# Editing a minibinder against a Listeria DUF4352 domain-containing protein

The target was a DUF4352 domain-containing protein from Listeria.

Target sequence: MASVSLLVGCSQASTEKQESKKETTKYEKPEVAKYEKQDANNFFLNVEKVESAKSKGDKTKVIVTMSMKNNSSETQDIGAIDFEMKAGDKTYDVDPNSIAFGQPVKAGETLKGDVTFVVPDSVKEAKVMYKPQKESLAEWTIKIQ

Starting binder sequence: NEEEYERIKQYIIDNYREDLEELAEEDRENLYEMAYKFYKYYPLEWLIGFGLRRGKARARERARAQ

A model of the two together, with the target as the first chain:
Amino acid sequence: MASVSLLVGCSQASTEKQESKKETTKYEKPEVAKYEKQDANNFFLNVEKVESAKSKGDKTKVIVTMSMKNNSSETQDIGAIDFEMKAGDKTYDVDPNSIAFGQPVKAGETLKGDVTFVVPDSVKEAKVMYKPQKESLAEWTIKIQ
Amino acid sequence: NEEEYERIKQYIIDNYREDLEELAEEDRENLYEMAYKFYKYYPLEWLIGFGLRRGKARARERARAQ
């Protein structure tokens, strides 16, 4: 069913069953709260959305939209470079060609930003890790479609 | 490579000594490693600023917890 768009999207060059050609297929706001919110390093971290898109070669671009609330009483820095992706035994750094956020967040405020990775098409499941130093302080298992 | 890492580390030490003294050794090492890992993609000054601000905040937090 979900891969039904393989039908529509691919025949124009692939099944393009988006929302528009099928009257309101039921695409829905599906993953609003799918990922567990985590408290780490005085940040309240939430993965709001995970998207993927084909990239060059046999690669997939994975875009992880993070919400990062500073729960401390002081300004703290957080950036896309604090995140890594692990699939099997391989670790992937954030995509350097993406606009990286890396900035102070005032006490009590929330920063939203995208953390982007480029991985081989064969990677279908991975772990996004918040790892500001050598230790992973928060992790989310994601599926890559 | 090791030569490039040492060059970047030494550059940071030579130019930011007073700031580095405010950091714990662990945070200094993390700064050098992060800067080396990303210096080809981001301005080196931006990387250093990010790491110093984070390290100083951690030092203040440690002092407050005592």
């Amino acid at each position: 069913m979900a891969s039904v768009s393989l039908l529509v999207g691919c025949s124009q060059a692939s099944t393009e069953k988006q929302e528009s050609k099928k009257e309101t297929t039921k695409y829905e706001k599906p993953e609003v709260a799918k990922y567990e919110k985590q408290d780490a390093n005085n940040f309240f971290l939430n993965v709001e959305k995970v998207e993927s898109a084909k990239s060059k070669g046999d690669k997939t671009k994975v875009i992880v939209t993070m919400s990062m609330k500073n729960n401390s009483s002081e300004t703290q820095d957080i950036g896309a470079i604090d995140f890594e992706m692990k699939a099997g035994d391989k670790t992937y750094d954030v995509d350097p060609n993406s606009i990286a956020f890396g900035q102070p967040v005032k006490a009590g405020e929330t920063l939203k930003g995208d953390v982007t990775f480029v991985v081989p098409d064969s990677v279908k499941e991975a772990k996004v890790m918040y790892k500001p130093q050598k230790e992973s302080l928060a992790e989310w298992t994601i599926k890559i479609q | 490579n090791e030569e490039e890492y040492e060059r970047i580390k030494q550059y940071i030490i030579d130019n930011y000594r007073e700031d580095l003294e405010e950091l714990a050794e662990e945070d200094r090492e993390n700064l050098y490693e992060m800067a080396y890992k990303f210096y080809k993609y981001y301005p080196l000054e931006w990387l250093i600023g990010f790491g110093l601000r984070r390290g100083k905040a951690r030092a203040r937090e440690r002092a407050r917890a005592q």

All structures and binding outcomes described here were computed predictions, and none was measured in an experiment.

## Binder helices 2 and 3

The first design combined D27S, F38Y and E61S. Binder D27 and E61 had hydrogen-bonded to target Q133 and N42, respectively, and F38 had rested against target I81. The result was predicted to be a poorer binder than the start, which remained the running best. S27 kept its hydrogen bond and Y38 touched target I81 and D93, but S61 only grazed N42. Serine's short reach or tyrosine's added hydroxyl may have been responsible.

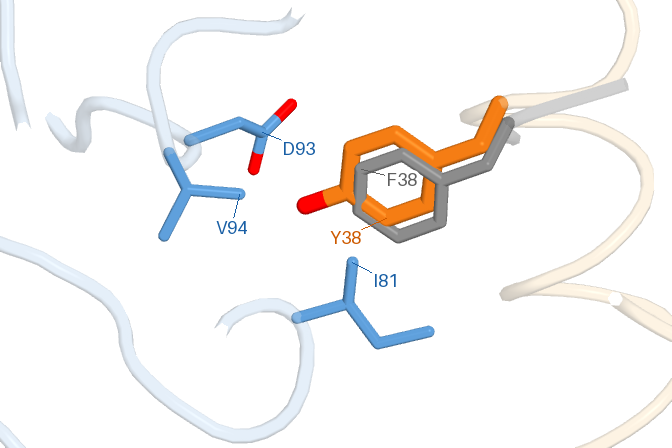
Binder edit F38Y, with the old side chain in gray, the new one in orange, and target I81, D93 and V94 in blue. Each close-up shows one of several predicted models, with close polar atoms joined by dashes; the text follows the consensus of the predictions, so the two can differ.

E25P in helix 2 and G49Q in helix 3 replaced two binder residues with no lasting target contact. Swapping them in gave a stronger predicted binder, which became the running best. Neither new residue engaged the target, but binder F38 and Y42 gained contact with target F101, while binder F50 lost target I78, G79 and D82. These shifts did not clearly explain the gain.

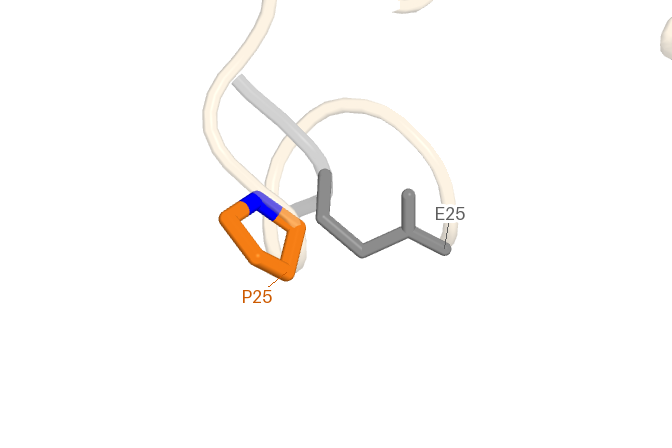
Binder edit E25P, with no target residue near enough to be drawn.

## The aromatic patch around target I81

F50E put a carboxylate in place of a helix 3 ring that had lain against target D77, I81 and G102. Under this edit, the predicted interface became far weaker. The binder could no longer be placed reliably, plausibly because a nonpolar contact had given way to a negative charge near target D77 and D82.

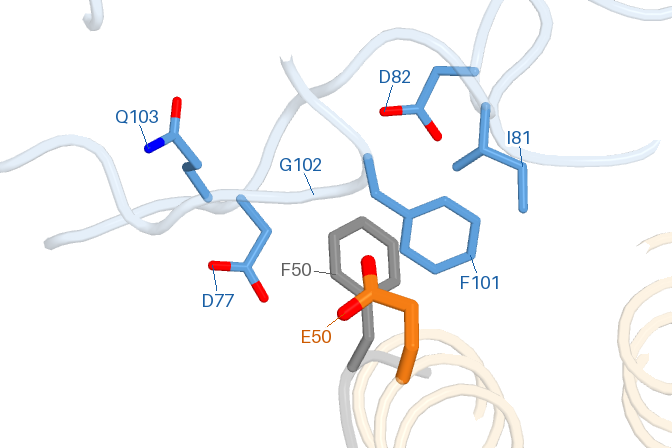
Binder edit F50E beside target D77, I81, D82 and G102.

The next design paired F50H, at the same site, with K37E, which reversed the charge of a binder lysine salt-bridged to target E84 and D93. It was predicted to be a far poorer binder than the running best, and its position on the target was uncertain. Glutamate may have been repelled by the two acids, and histidine is smaller and more polar than phenylalanine, but the effects could not be separated.

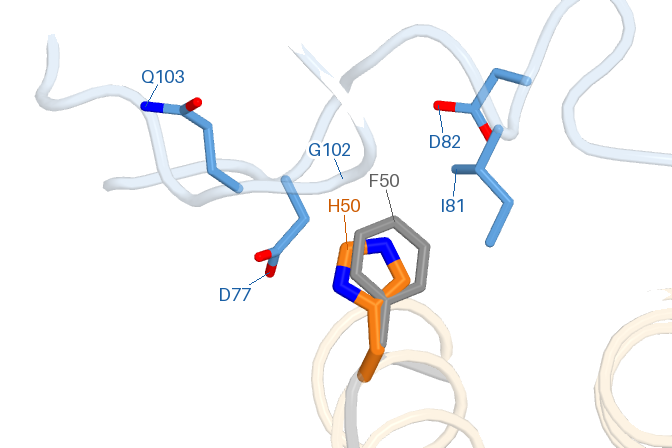
Binder edit F50H, overlaid on the earlier design's pose, with target D77, I81, D82 and G102.

Y41M, F50M and R60Y were tried together. Besides the F50 site, they affected the contact of binder loop residue Y41 with target P96 and the salt bridge from binder R60 to target E74. The swaps left a much weaker predicted binder, with no dependable binding arrangement. Flexible methionines may have substituted poorly for flat rings, and tyrosine lacks the charge for a salt bridge.

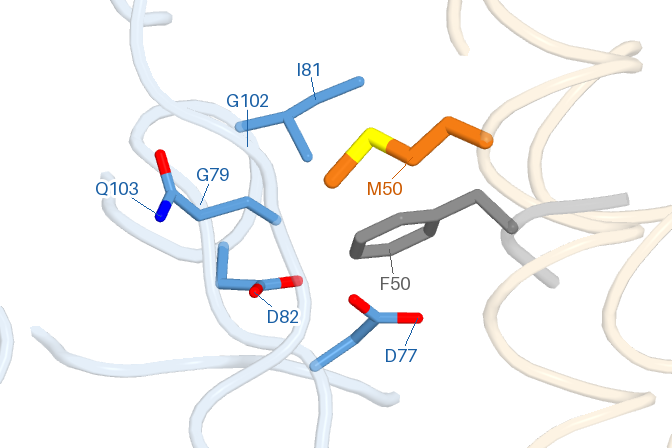
Binder edit F50M near target D77, G79, I81 and G102.

Another design joined E29I with F38Y in helix 2. Binder E29 had no regular partner, whereas F38 lay against target I81, V94 and F101. Under these edits, the modelled interface became far weaker, and its geometry was unresolved. Both designs containing F38Y had now lost ground, suggesting that a hydroxyl suited this nonpolar site poorly, although neither isolated the edit.

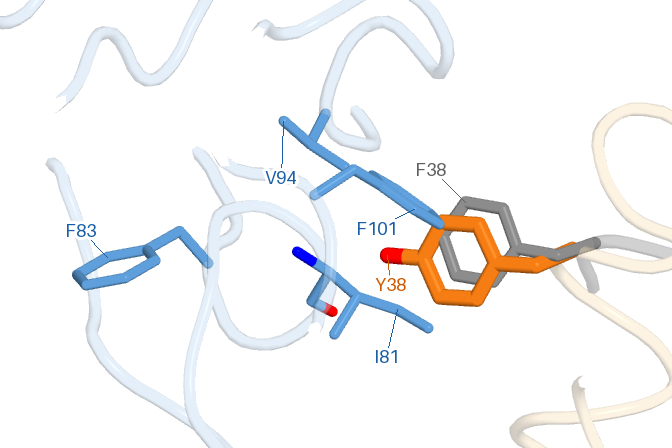
Binder edit F38Y, overlaid on the earlier design's pose, with target I81, F83, V94 and F101.

F38M, Y41M and W46I removed three binder rings, which had touched the target around I81, P96 and G102, respectively. This design was expected to bind far more poorly than the running best. No reliable complex emerged, perhaps because the aliphatic replacements could not reproduce the broad, rigid aromatic surface.

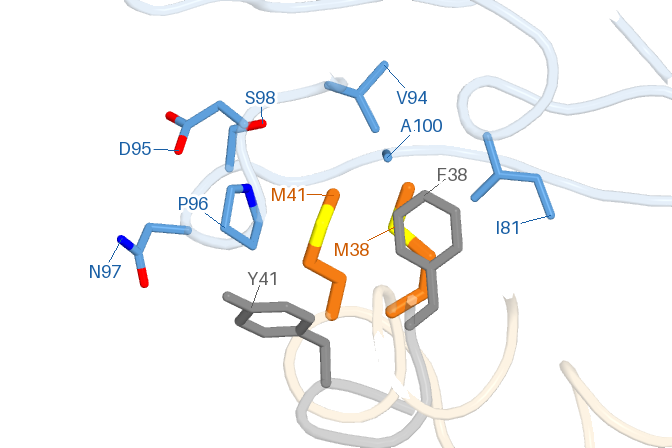
Binder edits F38M and Y41M near target I81, V94, P96 and A100.

## The margins of the aromatic patch

E29L, N30D and R60E altered binder E29, which lacked a stable contact, N30, which leaned on target Q133, and R60, which paired with target E74. Swapping them in left predicted binding much weaker. The new contacts could not be assigned, but repulsion between binder E60 and target E74 was one plausible cause.

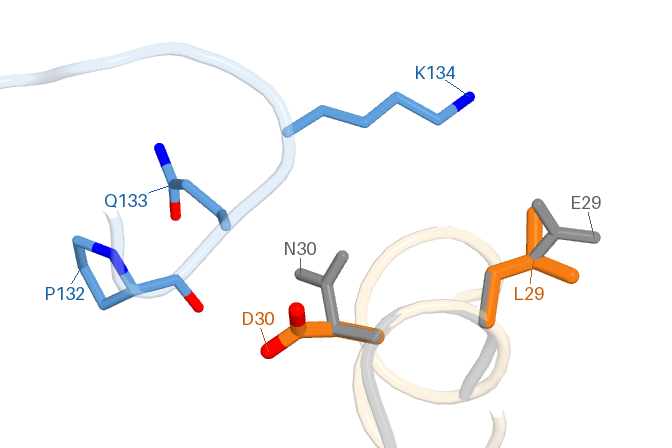
Binder edits N30D and E29L, overlaid on the earlier design's pose, with target P132, Q133 and K134.

L47Y enlarged a binder residue in helix 3 that had only brushed target I81. With this edit, the predicted interface became weaker. Y47 made fuller contact with I81, and binder D27 and R58 gained contacts with target Q133, while binder F38 lost target F101. The larger ring may have disturbed neighboring packing enough to outweigh the added contacts.

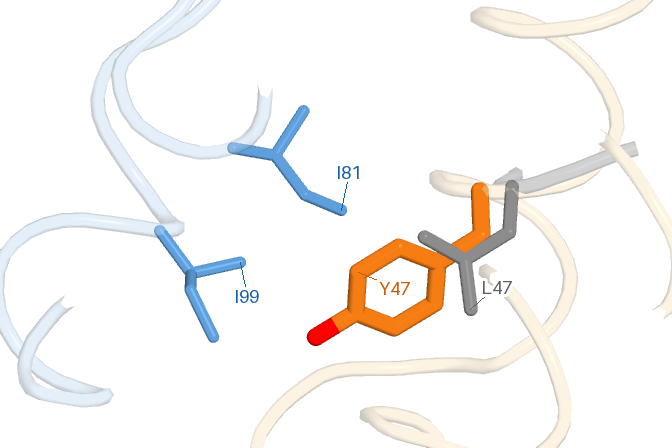
Binder edit L47Y beside target I81 and I99.

## The acidic surface at target D77 and D82

R53V replaced a binder arginine in helix 3 that had formed a salt bridge with target D77. It was predicted to give a far poorer binder than the running best. The complex could not be modelled with confidence, consistent with a need for a long, positive side chain opposite D77.

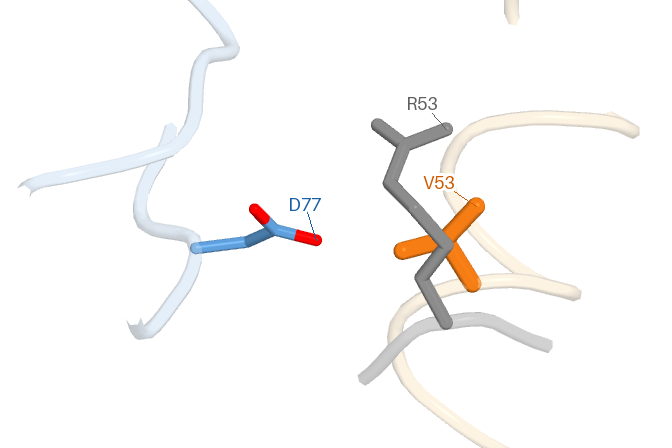
Binder edit R53V beside target D77.

L23I, R54Q and E61Q came next. Binder L23 sat in a loop without a steady partner, R54 paired with target D82 and touched P132, and binder E61 skimmed target N42. These swaps produced a stronger predicted binder, and all three were carried forward. Q54 lay against target D77 and hydrogen-bonded to its backbone and to D82, Q61 hydrogen-bonded to target N42 and Q76, and I23 stayed unengaged. Binder F50 regained target I78 and G79, although the contacts with target F101 and the hydrogen bond from binder R58 to target Q133 were lost. Glutamine's ability to both donate and accept hydrogen bonds may have helped, but no single edit could be credited.

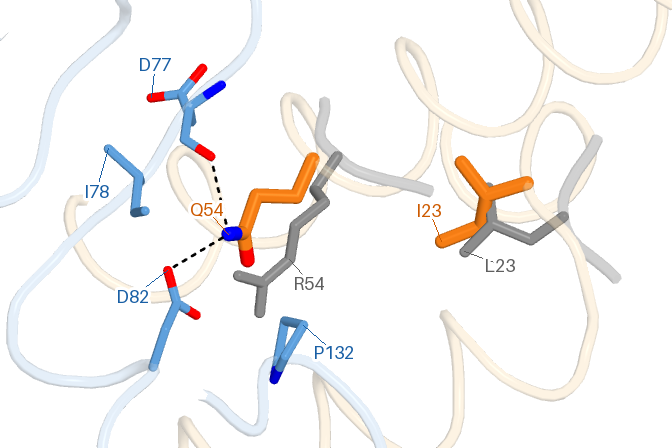
Binder edits R54Q and L23I, with target D77, I78, D82 and P132.

M34R introduced a positive charge in helix 2, where binder M34 had rested on target I81. Under this edit, the predicted interface became far stronger, and the design became the running best. R34 kept the I81 contact, formed a salt bridge with target D82, and hydrogen-bonded to the target backbone at I81 and P132. Binder N30 also bonded to the P132 backbone, while binder E33 lost its salt bridge with target K134. Arginine probably suited the site because its aliphatic stem preserved the packing while its charged tip reached nearby oxygens.

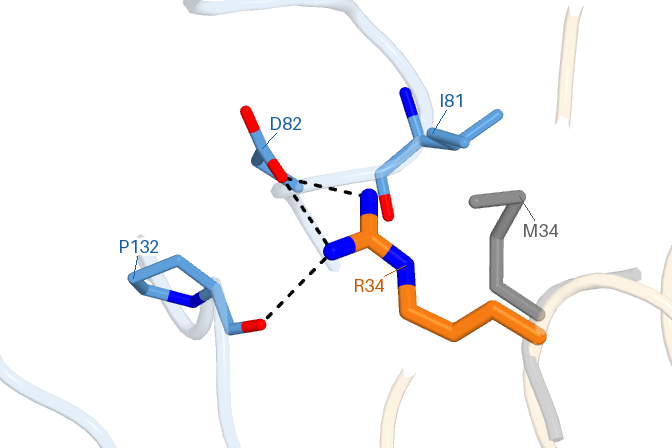
Binder edit M34R beside target I81, D82 and P132.

R53I replaced the binder arginine that both lay against target D77 and paired with its charge. The design was predicted to bind far more poorly than the running best. I53 still touched D77 but could not form the salt bridge. Together with R53V, this suggested that nonpolar contact alone was insufficient here.

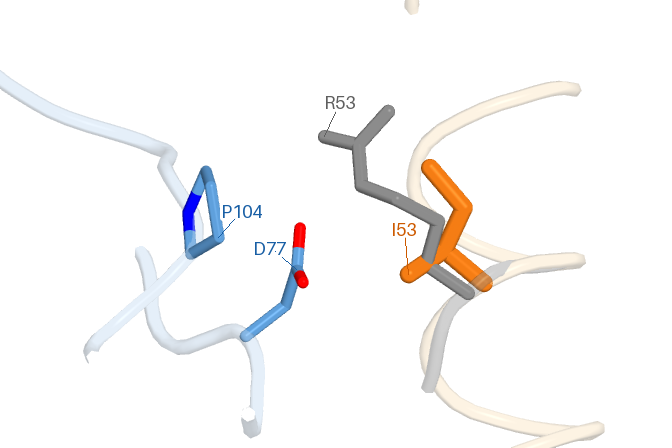
Binder edit R53I beside target D77 and P104.

R34V shortened the binder side chain that had linked target I81, D82 and P132. The swap left a weaker predicted binder. V34 scarcely reached I81, and the loss of the salt bridge and backbone hydrogen bonds probably added to the cost.

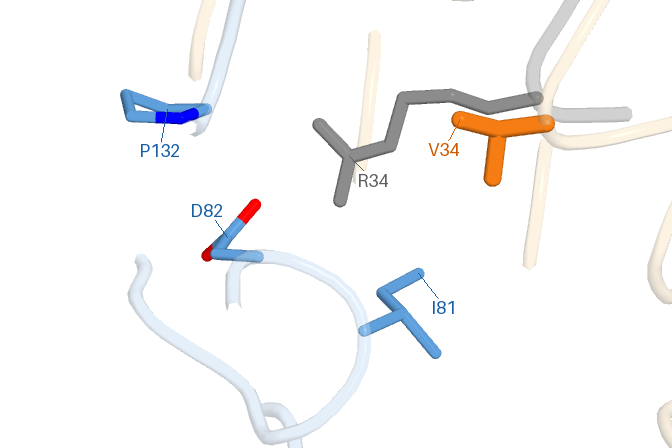
Binder edit R34V beside target I81, D82 and P132.

F50L, Q54I and R60E all lay in helix 3. Binder F50 had covered target D77 to G79, I81, D82 and G102, Q54 had hydrogen-bonded to target D77 and D82, and R60 had paired with target E74. Under these edits, the computed interface became far weaker, with no trustworthy placement of the binder. Reduced packing, missing hydrogen bonds and charge repulsion could each have contributed.

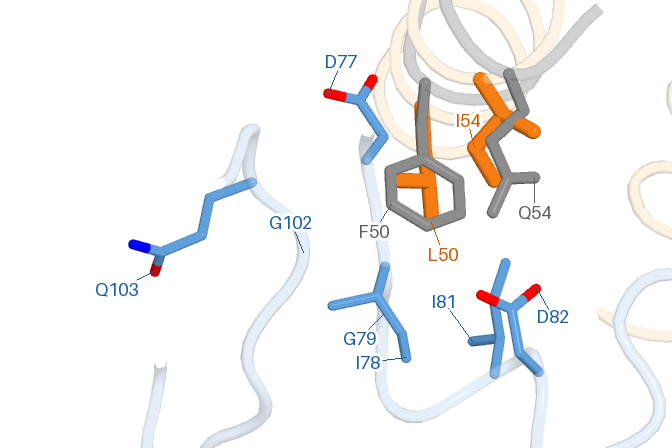
Binder edits F50L and Q54I near target D77, I78, G79, I81, D82 and G102.

## The target loops at Q133 and D93

R62K exchanged one positive residue for another late in binder helix 3, where R62 had made only glancing contact with target Q133. Predicted binding was about on par with the running best, and the edit was not kept. K62 had no consistent partner, suggesting that the glancing contact had contributed little.

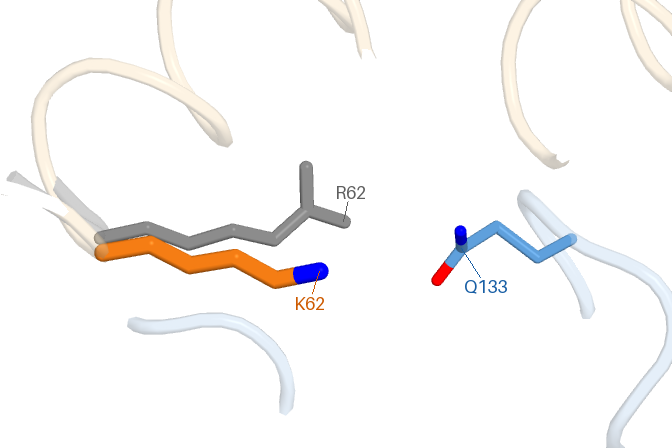
Binder edit R62K near target Q133.

D27L, K37N and F38L altered binder helix 2. D27 had hydrogen-bonded to target Q133, K37 had bridged target E84 and D93, and F38 had touched target I81, D93 and V94. Swapping in all three weakened predicted binding. L27 and N37 lost their partners, and L38 retained only I81 and D93. Binder Y42 and R58 also lost target A100 and Q133, respectively. The missing polar links and reduced packing probably shared responsibility.

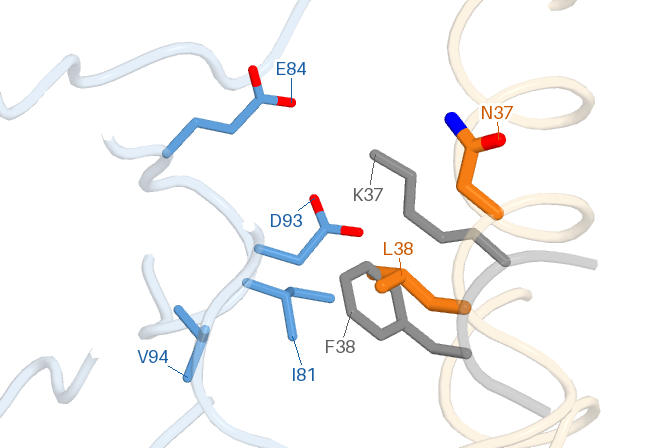
Binder edits F38L and K37N near target I81, E84, D93 and V94.

## The interface as a whole

The best design overall carried L23I, E25P, M34R, G49Q, R54Q and E61Q. It was predicted to bind far better than the start, with a confidently modelled interface.

Final binder sequence: NEEEYERIKQYIIDNYREDLEEIAPEDRENLYERAYKFYKYYPLEWLIQFGLRQGKARARQRARAQ

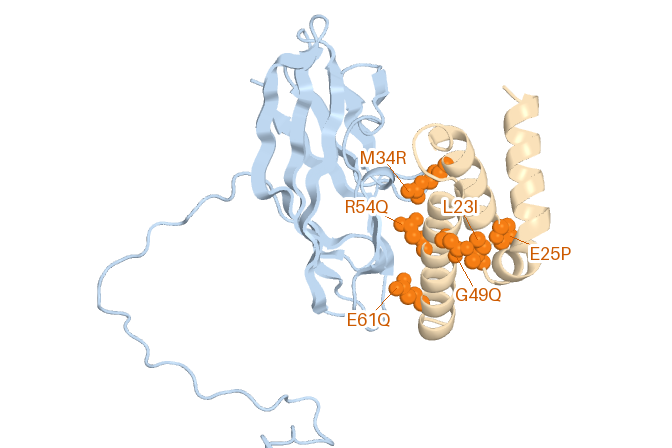
The final complex, with the target in pale blue, the binder in pale orange, and side chains that differ from the start as orange spheres.

The predictions favored an aromatic patch around target I81, bordered by positive and hydrogen-bonding side chains facing the target's acids. Single edits gave the clearest support to three binder residues: R34, reaching target D82 and nearby backbone; F50, covering target I81 and G102; and R53, paired with target D77.

Combined edits gave less direct support to binder rings at F38, Y41 and W46, positive charges at K37 and R60 opposite target E84, D93 and E74, and hydrogen-bonding glutamines at binder positions 54 and 61. The predictions disfavored new negative charges facing the target's acids, branched nonpolar residues in place of binder R34 or R53, tyrosine at binder position 47, and every design that replaced binder F38 or F50.